Mutating a minibinder against a rust fungus gag domain protein

A tryptophan on one of the target's helices is the most distinctive residue of this site. Its indole ring offers a broad nonpolar face and an NH that can donate a hydrogen bond. The target is a retrotransposon gag domain-containing protein from Austropuccinia psidii MF-1, possibly just one domain of it, and the binder is a 75-residue minibinder. All structures and binding outcomes here come from a structure prediction model, not from measurement.

Target sequence: MLMNKARSPSKYQDGDNISYSEKESLKQLPEASSWPKFSGTGEYDHLELIDYIDGLFIDIPSIPDYWITARINKALKAHASIWYTEMKEIHGRKNWPWWKSQIMQKYSNGTWIWQKAIAFENDKDSVDKDLYDWCFRQSERLAAIDPQMNIQIRKNKILTQLPGELEHAVKCRCNQN

Starting binder: MREKLKANGFTDEEVDVAISLVEKYRKGESISSSEEEKDILTRVKKKIARIIESGSEEYDFPPELPRALFIAKNQ

In silico complex, binder last:
């Protein structure tokens, strides 16, 4: 398995290896206009974009970093696009780890975290017939608030907000995970 | 963080508690609140809420602060 993946290409690829590898990587790259969008006002849109781009580097491991980072602005709208332009003007060319860090600092900031915590505490309406959607919302909030929280602690915190009958139903679903 | 918090009207006592919670979060240490700290934590949370309500986009809390405050309340 690993030996076959690590084997050098044929003699034909030696002469065009960089050019061929870049062409194949570019063919695999979805158009940036199709990437998840964010404007700076979406609740989790920056995280969706980050996860998507992280996935691009995993799925296309030979892709040059610049191909991705030069196209980020195509996925940004409104305030986020302005912010990106300003950052690029100030800091010049930067790689994806740097851009990911800047997006996290700007859009997963203390105010955003605070708002997720308040939303978690205030969204106690489990009597709706959207119990699954409610659990999903609460789980997303907890993951945003504390990325270090393990899954069992997260489940327990959600369960403490429920009446006993609903708590049992949620436990049954969580155990099937 | 200390200087920014004091500039926004936090007392030394409130800043000390806030910094202690952030440091525990960053180190992965257990976070809990004592009865003594609960009054301080309430004042810190109220001041953060007022700052956010004012719409000041120039001041932004480190993300560890609201995280640690949430953990301390929900132990």
């Amino acid at each position: 398995m690993l030996m076959n993946k690590a084997r050098s290409p044929s003699k034909y690829q030696d002469g065009d290896n960089i050019s061929y590898s870049e062409k194949e990587s570019l063919k695999q790259l979805p158009e940036a206009s199709s990437w998840p969008k964010f404007s700076g006002t979406g609740e989790y849109d920056h995280l969706e974009l980050i996860d998507y781009i992280d996935g691009l580097f995993i799925d296309i491991p030979s892709i040059p970093d610049y191909w991705i980072t030069a196209r980020i602005n195509k996925a940004l709208k409104a305030h986020a696009s302005i912010w990106y332009t300003e950052m690029k003007e100030i800091h010049g060319r930067k790689n994806w780890p740097w851009w990911k860090s800047q997006i996290m600092q700007k859009y997963s900031n203390g105010t955003w975290i605070w708002q997720k915590a308040i939303a978690f505490e205030n969204d106690k309406d489990s009597v709706d017939k959207d119990l699954y959607d409610w659990c999903f919302r609460q789980s997303e909030r907890l993951a945003a608030i504390d990325p270090q929280m393990n899954i069992q602690i997260r489940k327990n915190k959600i369960l403490t907000q429920l009446p006993g009958e609903l708590e049992h139903a949620v436990k049954c679903r969580c155990n099937q995970n | 963080m200390r200087e920014k918090l004091k500039a926004n009207g936090f007392t030394d006592e409130e800043v000390d508690v806030a910094i202690s919670l952030v440091e525990k979060y960053r180190k992965g240490e257990s976070i809990s609140s004592s009865e003594e700290e609960k009054d301080i934590l309430t004042r810190v949370k109220k001041k953060i809420a007022r700052i956010i309500e004012s719409g000041s986009e120039e001041y932004d809390f480190p993300p560890e602060l609201p995280r640690a405050l949430f953990i301390a309340k929900n132990q």

The tryptophan is W114. Residues numbered above 100 belong to the target, and all others named here belong to the binder. Each variant is made from and compared with the template, the best design so far.

1. What happens with Y25E in helix 2 and A49P in helix 3? The variant is predicted to bind far worse, and the template stays. Y25 formed a hydrogen bond with target D146 and A49 grazed W114, but the model cannot reliably place the new binder. Glutamate may repel D146, and proline, lacking a backbone NH, may disrupt its helix. Either could suffice.

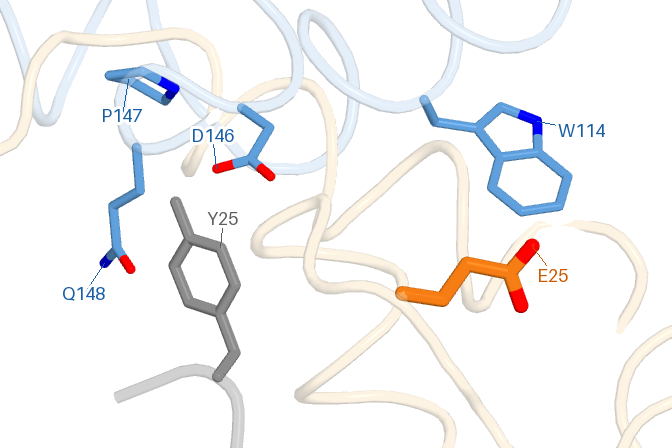
Y25E near target W114, D146, P147 and Q148, laid onto the earlier pose, with the old side chain gray, the new one orange and target residues blue. Each close-up shows one of several predicted models, with close polar atoms joined by dashes; the text follows the consensus of the predictions, so the two can differ.

2. How does N74H, in the binder's C-terminal loop, fare? Predicted affinity increases, and this variant becomes the template. N74 had a backbone hydrogen bond with target K157, whereas histidine lies against E121 and hydrogen-bonds to it. The imidazole ring probably suits this spot because it offers the glutamate both a donor and a flat surface.

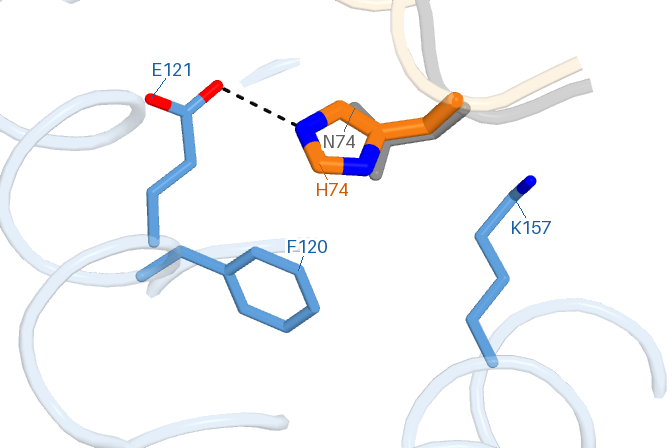
N74H with target F120, E121 and K157.

3. What does Q75M do at the end of the chain? It is predicted to destabilize the complex and is dropped. Glutamine had no lasting contact with the target. Methionine reaches W114 and A117, but binder K73 loses its packing and salt bridge with E121. The new nonpolar contact may not repay the loss of that charge pair.

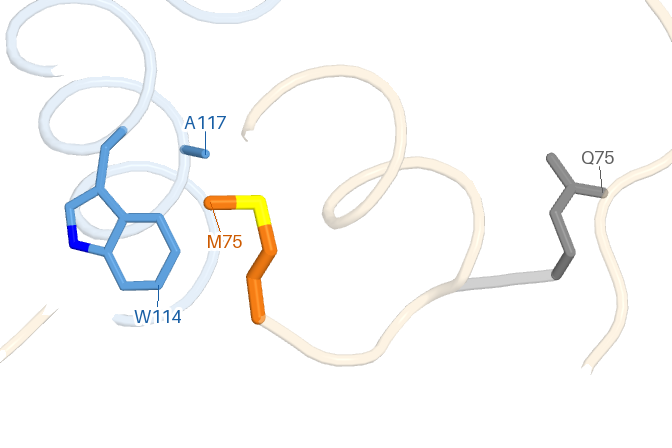
Q75M with target W114 and A117, the old binder laid onto the new pose.

4. What follows from combining I48T, R67Y, K73S and Q75E? By the model, this variant is far less likely to bind, so it is set aside. In the template, I48 rests on target W114, R67 meets I113 and hydrogen-bonds to the I145 backbone, K73 pairs with E121, and Q75 is free. No dependable arrangement emerges for the variant. Shrinking a nonpolar contact while removing two positive side chains from helix 4 plausibly undermines several parts of the interface at once.

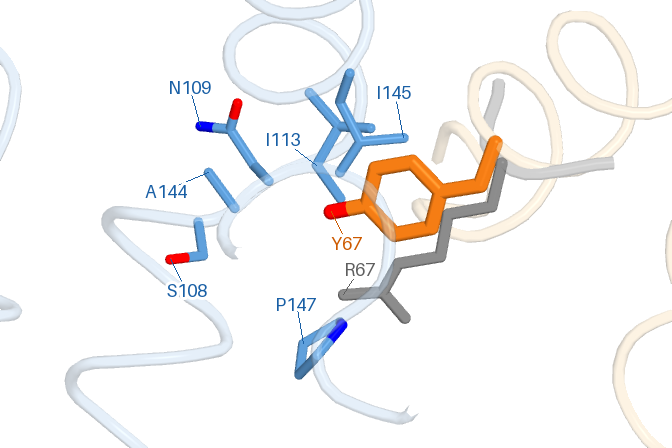
R67Y laid onto the earlier pose, with target S108, N109, I113, A144, I145 and P147.

5. How do I31L in a loop and I52V in helix 3 compare with the template? The pair is predicted to bind better and is carried forward. Position 31 makes no sustained target contact before or after. V52 keeps the contacts with T111 and W114 and adds Q115, while Y25 lets go of D146 and R67 of I113. The smaller valine may let helix 3 settle differently, though its effect cannot be separated from that of I31L.

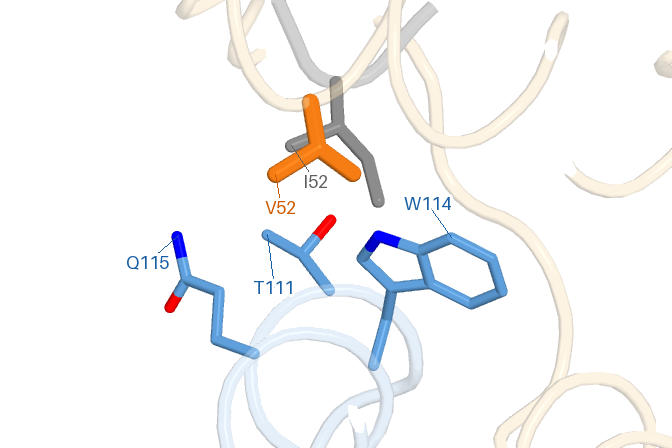
I52V with target T111, W114 and Q115.

6. What about A49L in helix 3 with F70M in helix 4? Predicted affinity decreases sharply, and neither is kept. A49 only brushed target W114, but F70 sat among A117, F120, L142 and I145. The variant's placement is uncertain. Flexible methionine may fill that hydrophobic patch less well than a rigid ring, and leucine may crowd the tryptophan.

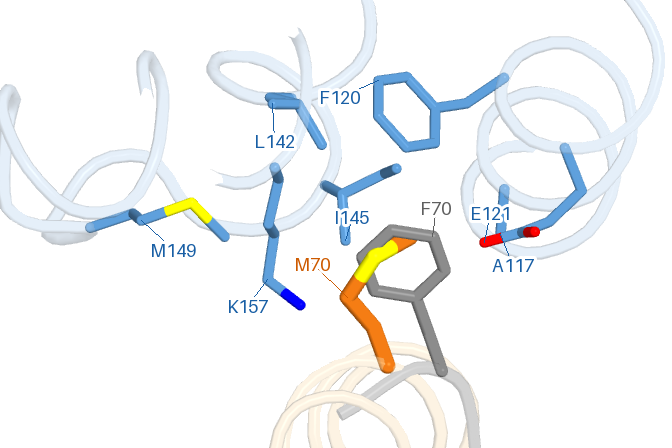
F70M with target A117, F120, E121, L142, I145, M149 and K157.

7. What is the joint effect of K45I, I48M, A49T and S56D? It is predicted to be neutral, leaving the template in place. Positions 45 and 48 in helix 3 still lean on target W114, and loop position 56 stays out of the interface. T49 turns alanine's glancing contact into a hydrogen bond with W114 and also meets I118. Elsewhere, V52 gains contact with I118, R67 with I113 and L69 with W114, but K73 and H74 stop packing against E121. The gains and losses may cancel.

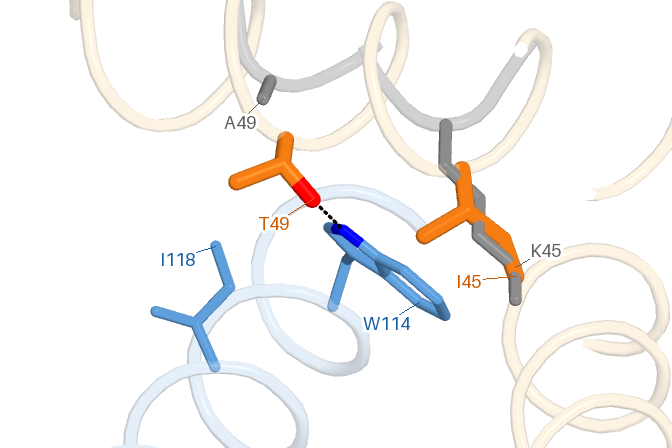
A49T and K45I with target W114 and I118.

8. How does the loop mutation Y59L turn out? Predicted affinity is about the same, so the template keeps its tyrosine. Y59 only skimmed target T111, and L59 makes a backbone hydrogen bond with it. The aromatic ring seems to contribute little here, and the added bond brings no evident advantage.

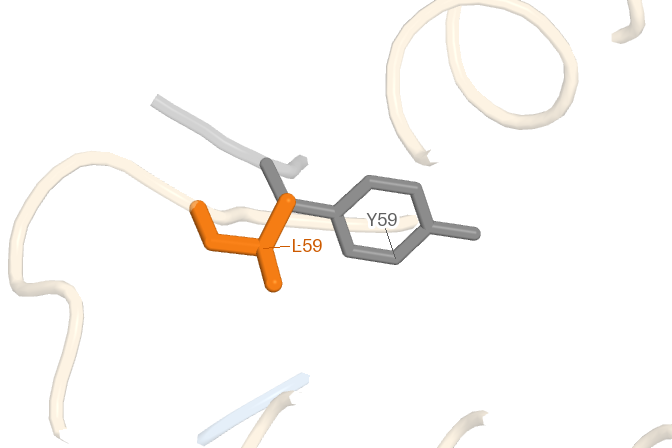
Y59L, with no target residue close enough to be drawn.

9. What comes of L69Y and I71M, both in helix 4? They are predicted to be strongly deleterious and are discarded. L69 had marginal contact with target W114, and I71 with D146. Now Y69 presses against W114, M71 meets M149 and K157, K45 gains a salt bridge with E121, and R67 regains I113. These added contacts do not explain the result, and they show that a busier interface need not be a better one.

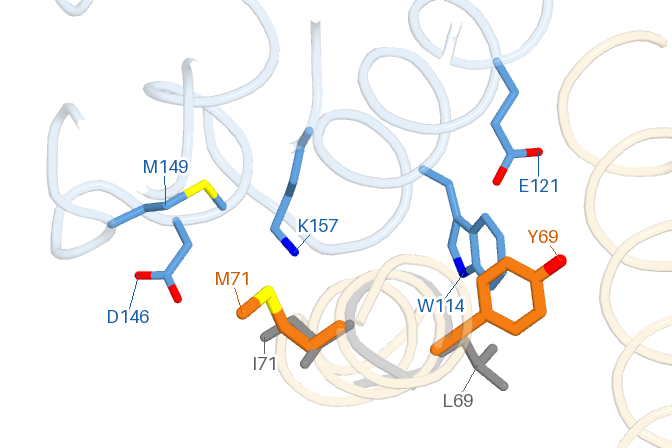
I71M and L69Y with target W114, E121, D146, M149 and K157.

10. How does the design respond to I48W, F61Y, P63A and R67I? It is predicted to bind far worse, and the template stands. I48 lay against target W114, loop residue F61 against G110 and T111, and P63 lightly along S108, N109, G110 and I113, while R67 bonded to the I145 backbone. The model finds no convincing fit for the variant. Isoleucine has no side-chain donor to replace arginine's, and tryptophan may be too bulky at 48, but no single mutation can be blamed.

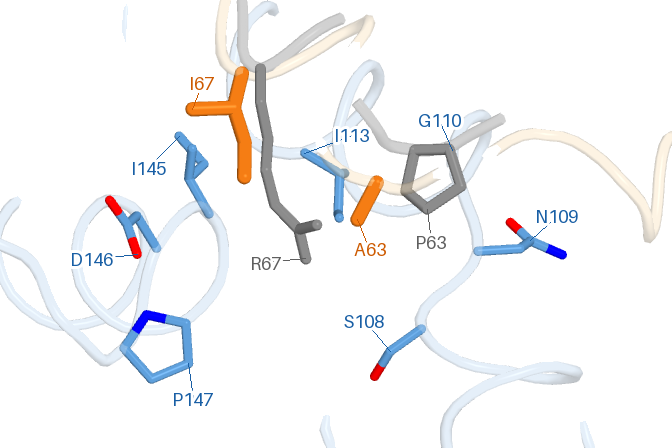
R67I and P63A with target S108, N109, G110, I113, I145, D146 and P147.

11. What does A49I do on its own? By the model, it makes the design less likely to bind, and it is not adopted. Isoleucine lies against target W114, which alanine hardly reached. Threonine, also branched, was tolerated among the mutations of variant 7, so the trouble may be greater bulk with no hydroxyl to offer the indole.

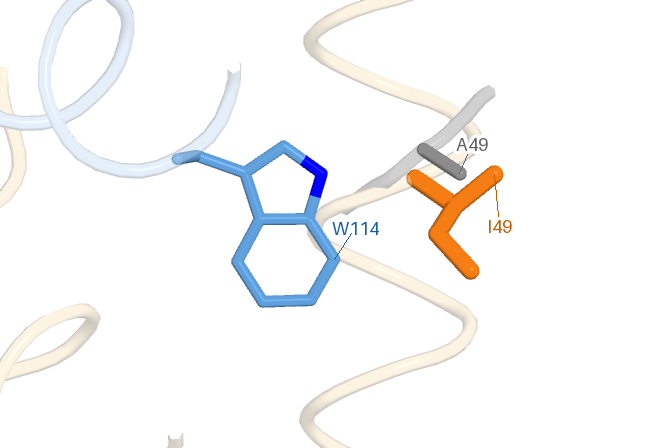
A49I with target W114.

12. What if I48L accompanies H74N? Together they are predicted to destabilize the complex greatly, so I48 and H74 remain. Leucine still contacts target W114, and R67 picks up I113. In this template, H74 packs and hydrogen-bonds with E121 and has a backbone hydrogen bond with K157, whereas asparagine keeps only a faint touch on K157. Variant 2 suggests that losing histidine accounts for part of the drop, and leucine's different shape may add to it.

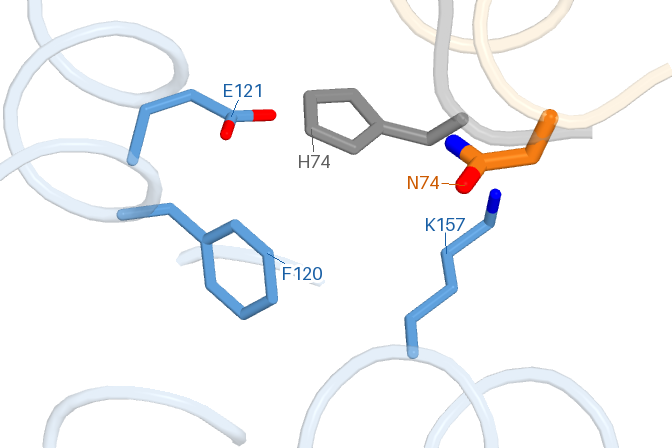
H74N with target F120, E121 and K157.

13. What results from K45P in helix 3 and L69E in helix 4? Predicted affinity falls steeply, and both are dropped. K45 lay along target W114, with L69 at its fringe, and the variant has no trustworthy position on the target. Proline may distort the helix that covers the tryptophan, while glutamate would bring a charge close to its nonpolar ring.

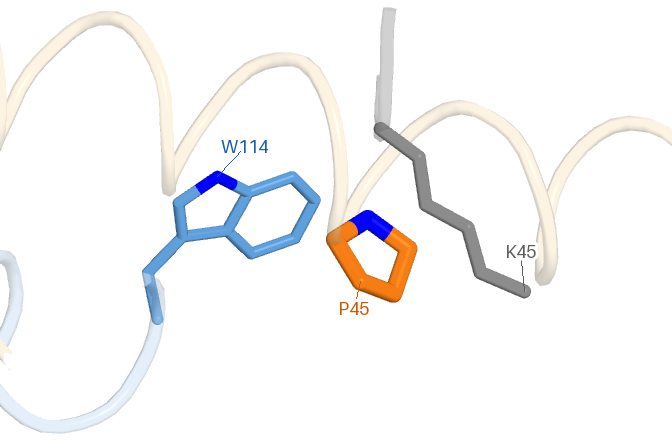
K45P laid onto the earlier pose, with target W114.

14. Where do K45Y, A49T, S54A and I71L leave the design? It is predicted to bind about as well as the template, which is retained. Y45 preserves the contact with target W114 and adds packing and a hydrogen bond with E121. T49 again bonds to W114 and meets I118. Position 54 stays off the target and position 71 remains peripheral. R67 gains I113 and L69 gains W114, but K73 no longer rests against E121, so tyrosine may partly be trading one contact with that glutamate for another.

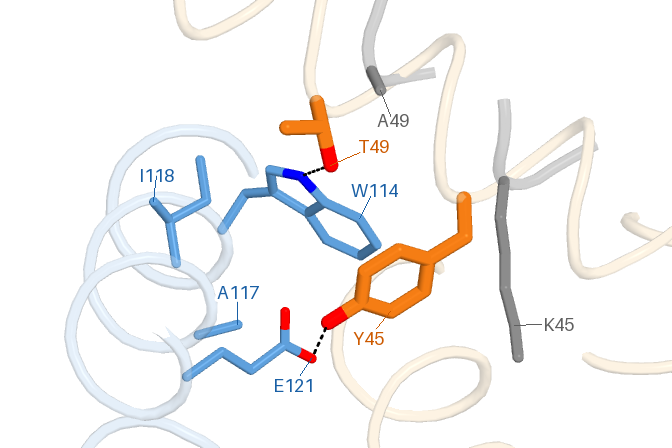
K45Y and A49T with target W114, A117, I118 and E121.

15. How do I48V and Q75W perform together? The variant is far less likely to bind, by the model, and is left behind. V48 still touches target W114, W75 lies against K157 where glutamine only grazed it, and R67 gains I113. The contacts give no clear cause. Valine may cover W114 less fully, or a large terminal ring may be hard to accommodate.

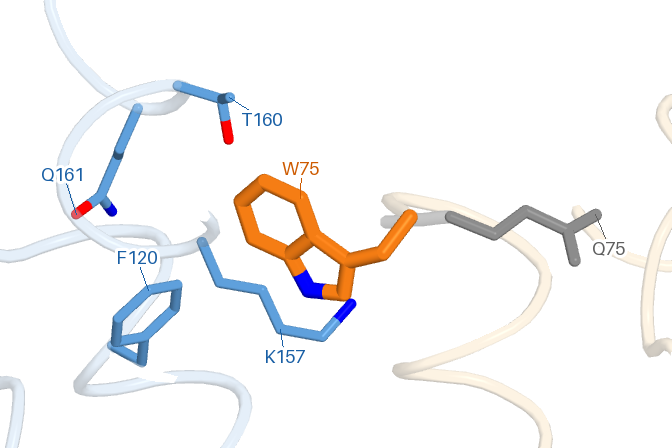
Q75W with target F120, K157, T160 and Q161.

16. What happens when K45Y joins P63T, P66H and R67W? The combination is predicted to be highly deleterious and is not kept. The model cannot settle on a binding arrangement. K45Y, beside target W114, was tolerated in variant 14, which points suspicion at the helix 4 mutations. There P63 skirted the target, P66 nestled against G110, I113 and W114, and R67 bonded to the I145 backbone. Larger aromatic rings may not fit so close an approach.

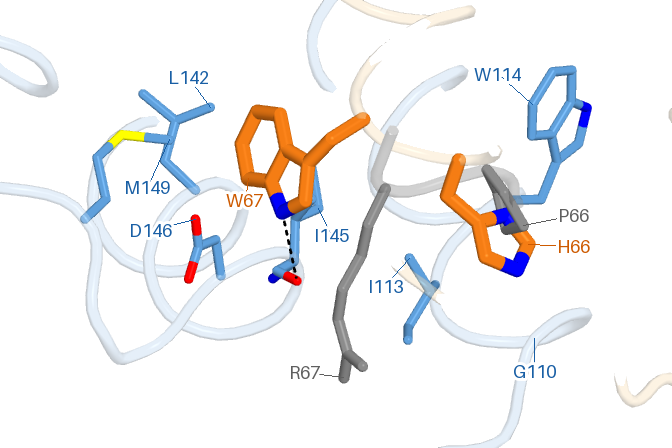
R67W and P66H with target G110, I113, W114, L142, I145, D146 and M149.

17. What is the effect of I48M, A49T, Y59L and Q75P? They are predicted to stabilize the complex, and the variant becomes the template. M48 keeps isoleucine's contact with target W114, while T49 adds a hydrogen bond to W114 and packing against I118. L59 and P75, like their predecessors, only brush T111 and K157, respectively. Elsewhere, D60 gains contact with T111, F61 with W114 and R67 with I113. Unlike in variants 7 and 14, T49 arrives with K73 still lying against E121, which may explain the difference, although credit belongs to the set as a whole.

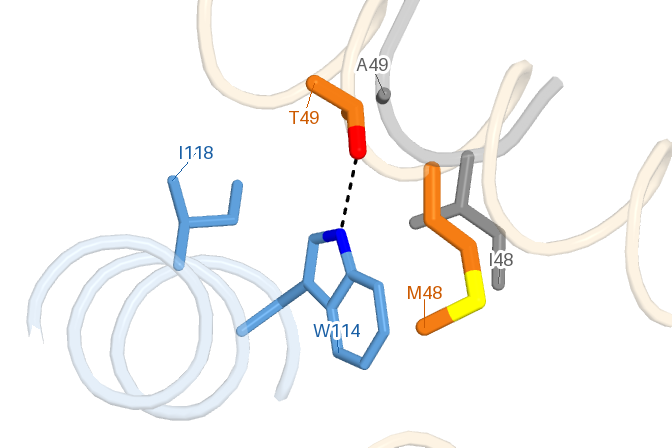
A49T and I48M with target W114 and I118.

Variant 17 is the best design overall. It carries I31L, I48M, A49T, I52V, Y59L, N74H and Q75P, and is predicted to bind far better than the starting design, with a confidently modelled interface.

Final binder: MREKLKANGFTDEEVDVAISLVEKYRKGESLSSSEEEKDILTRVKKKMTRIVESGSEELDFPPELPRALFIAKHP

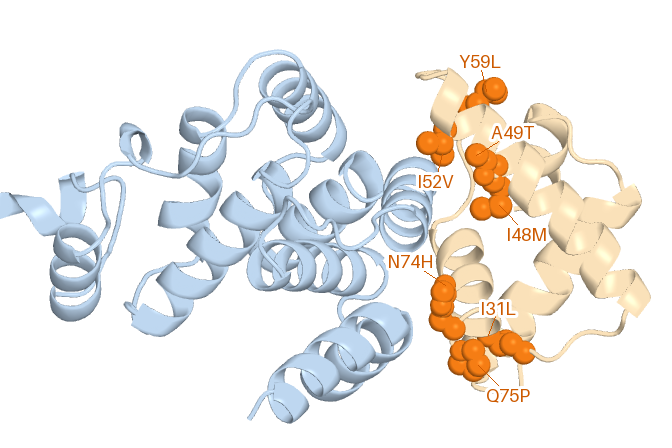
The whole final complex, with the target pale blue, the binder pale orange and side chains that differ from the start as orange spheres.

The predictions favor a binder that surrounds target W114 with nonpolar surface, supplied by K45, M48 and V52 in helix 3, F61 in the loop, and P66 and L69 in helix 4. Isoleucine or methionine suits position 48. Position 49 appears to need a small side chain, with threonine adding a hydrogen bond. Beside this core, the favored design places aromatic F70 in the patch formed by A117, F120, L142 and I145. Polar contacts complete the interface: D60 and the F61 backbone bond to the G110 and T111 region, R67 bonds to the I145 backbone, and positively charged K73 and hydrogen-bonding H74 engage E121. Only N74H is predicted to be beneficial in isolation.

The predictions disfavor isoleucine at 49 and methionine at 75. Less certainly, because the mutations came in groups, they also argue against proline within helix 3, larger rings at 48, 66 or 75, tyrosine or glutamate at 69, and replacing R67 or F70. Extra contacts alone do not reliably raise predicted affinity, particularly when they loosen the hold of K73 on target E121.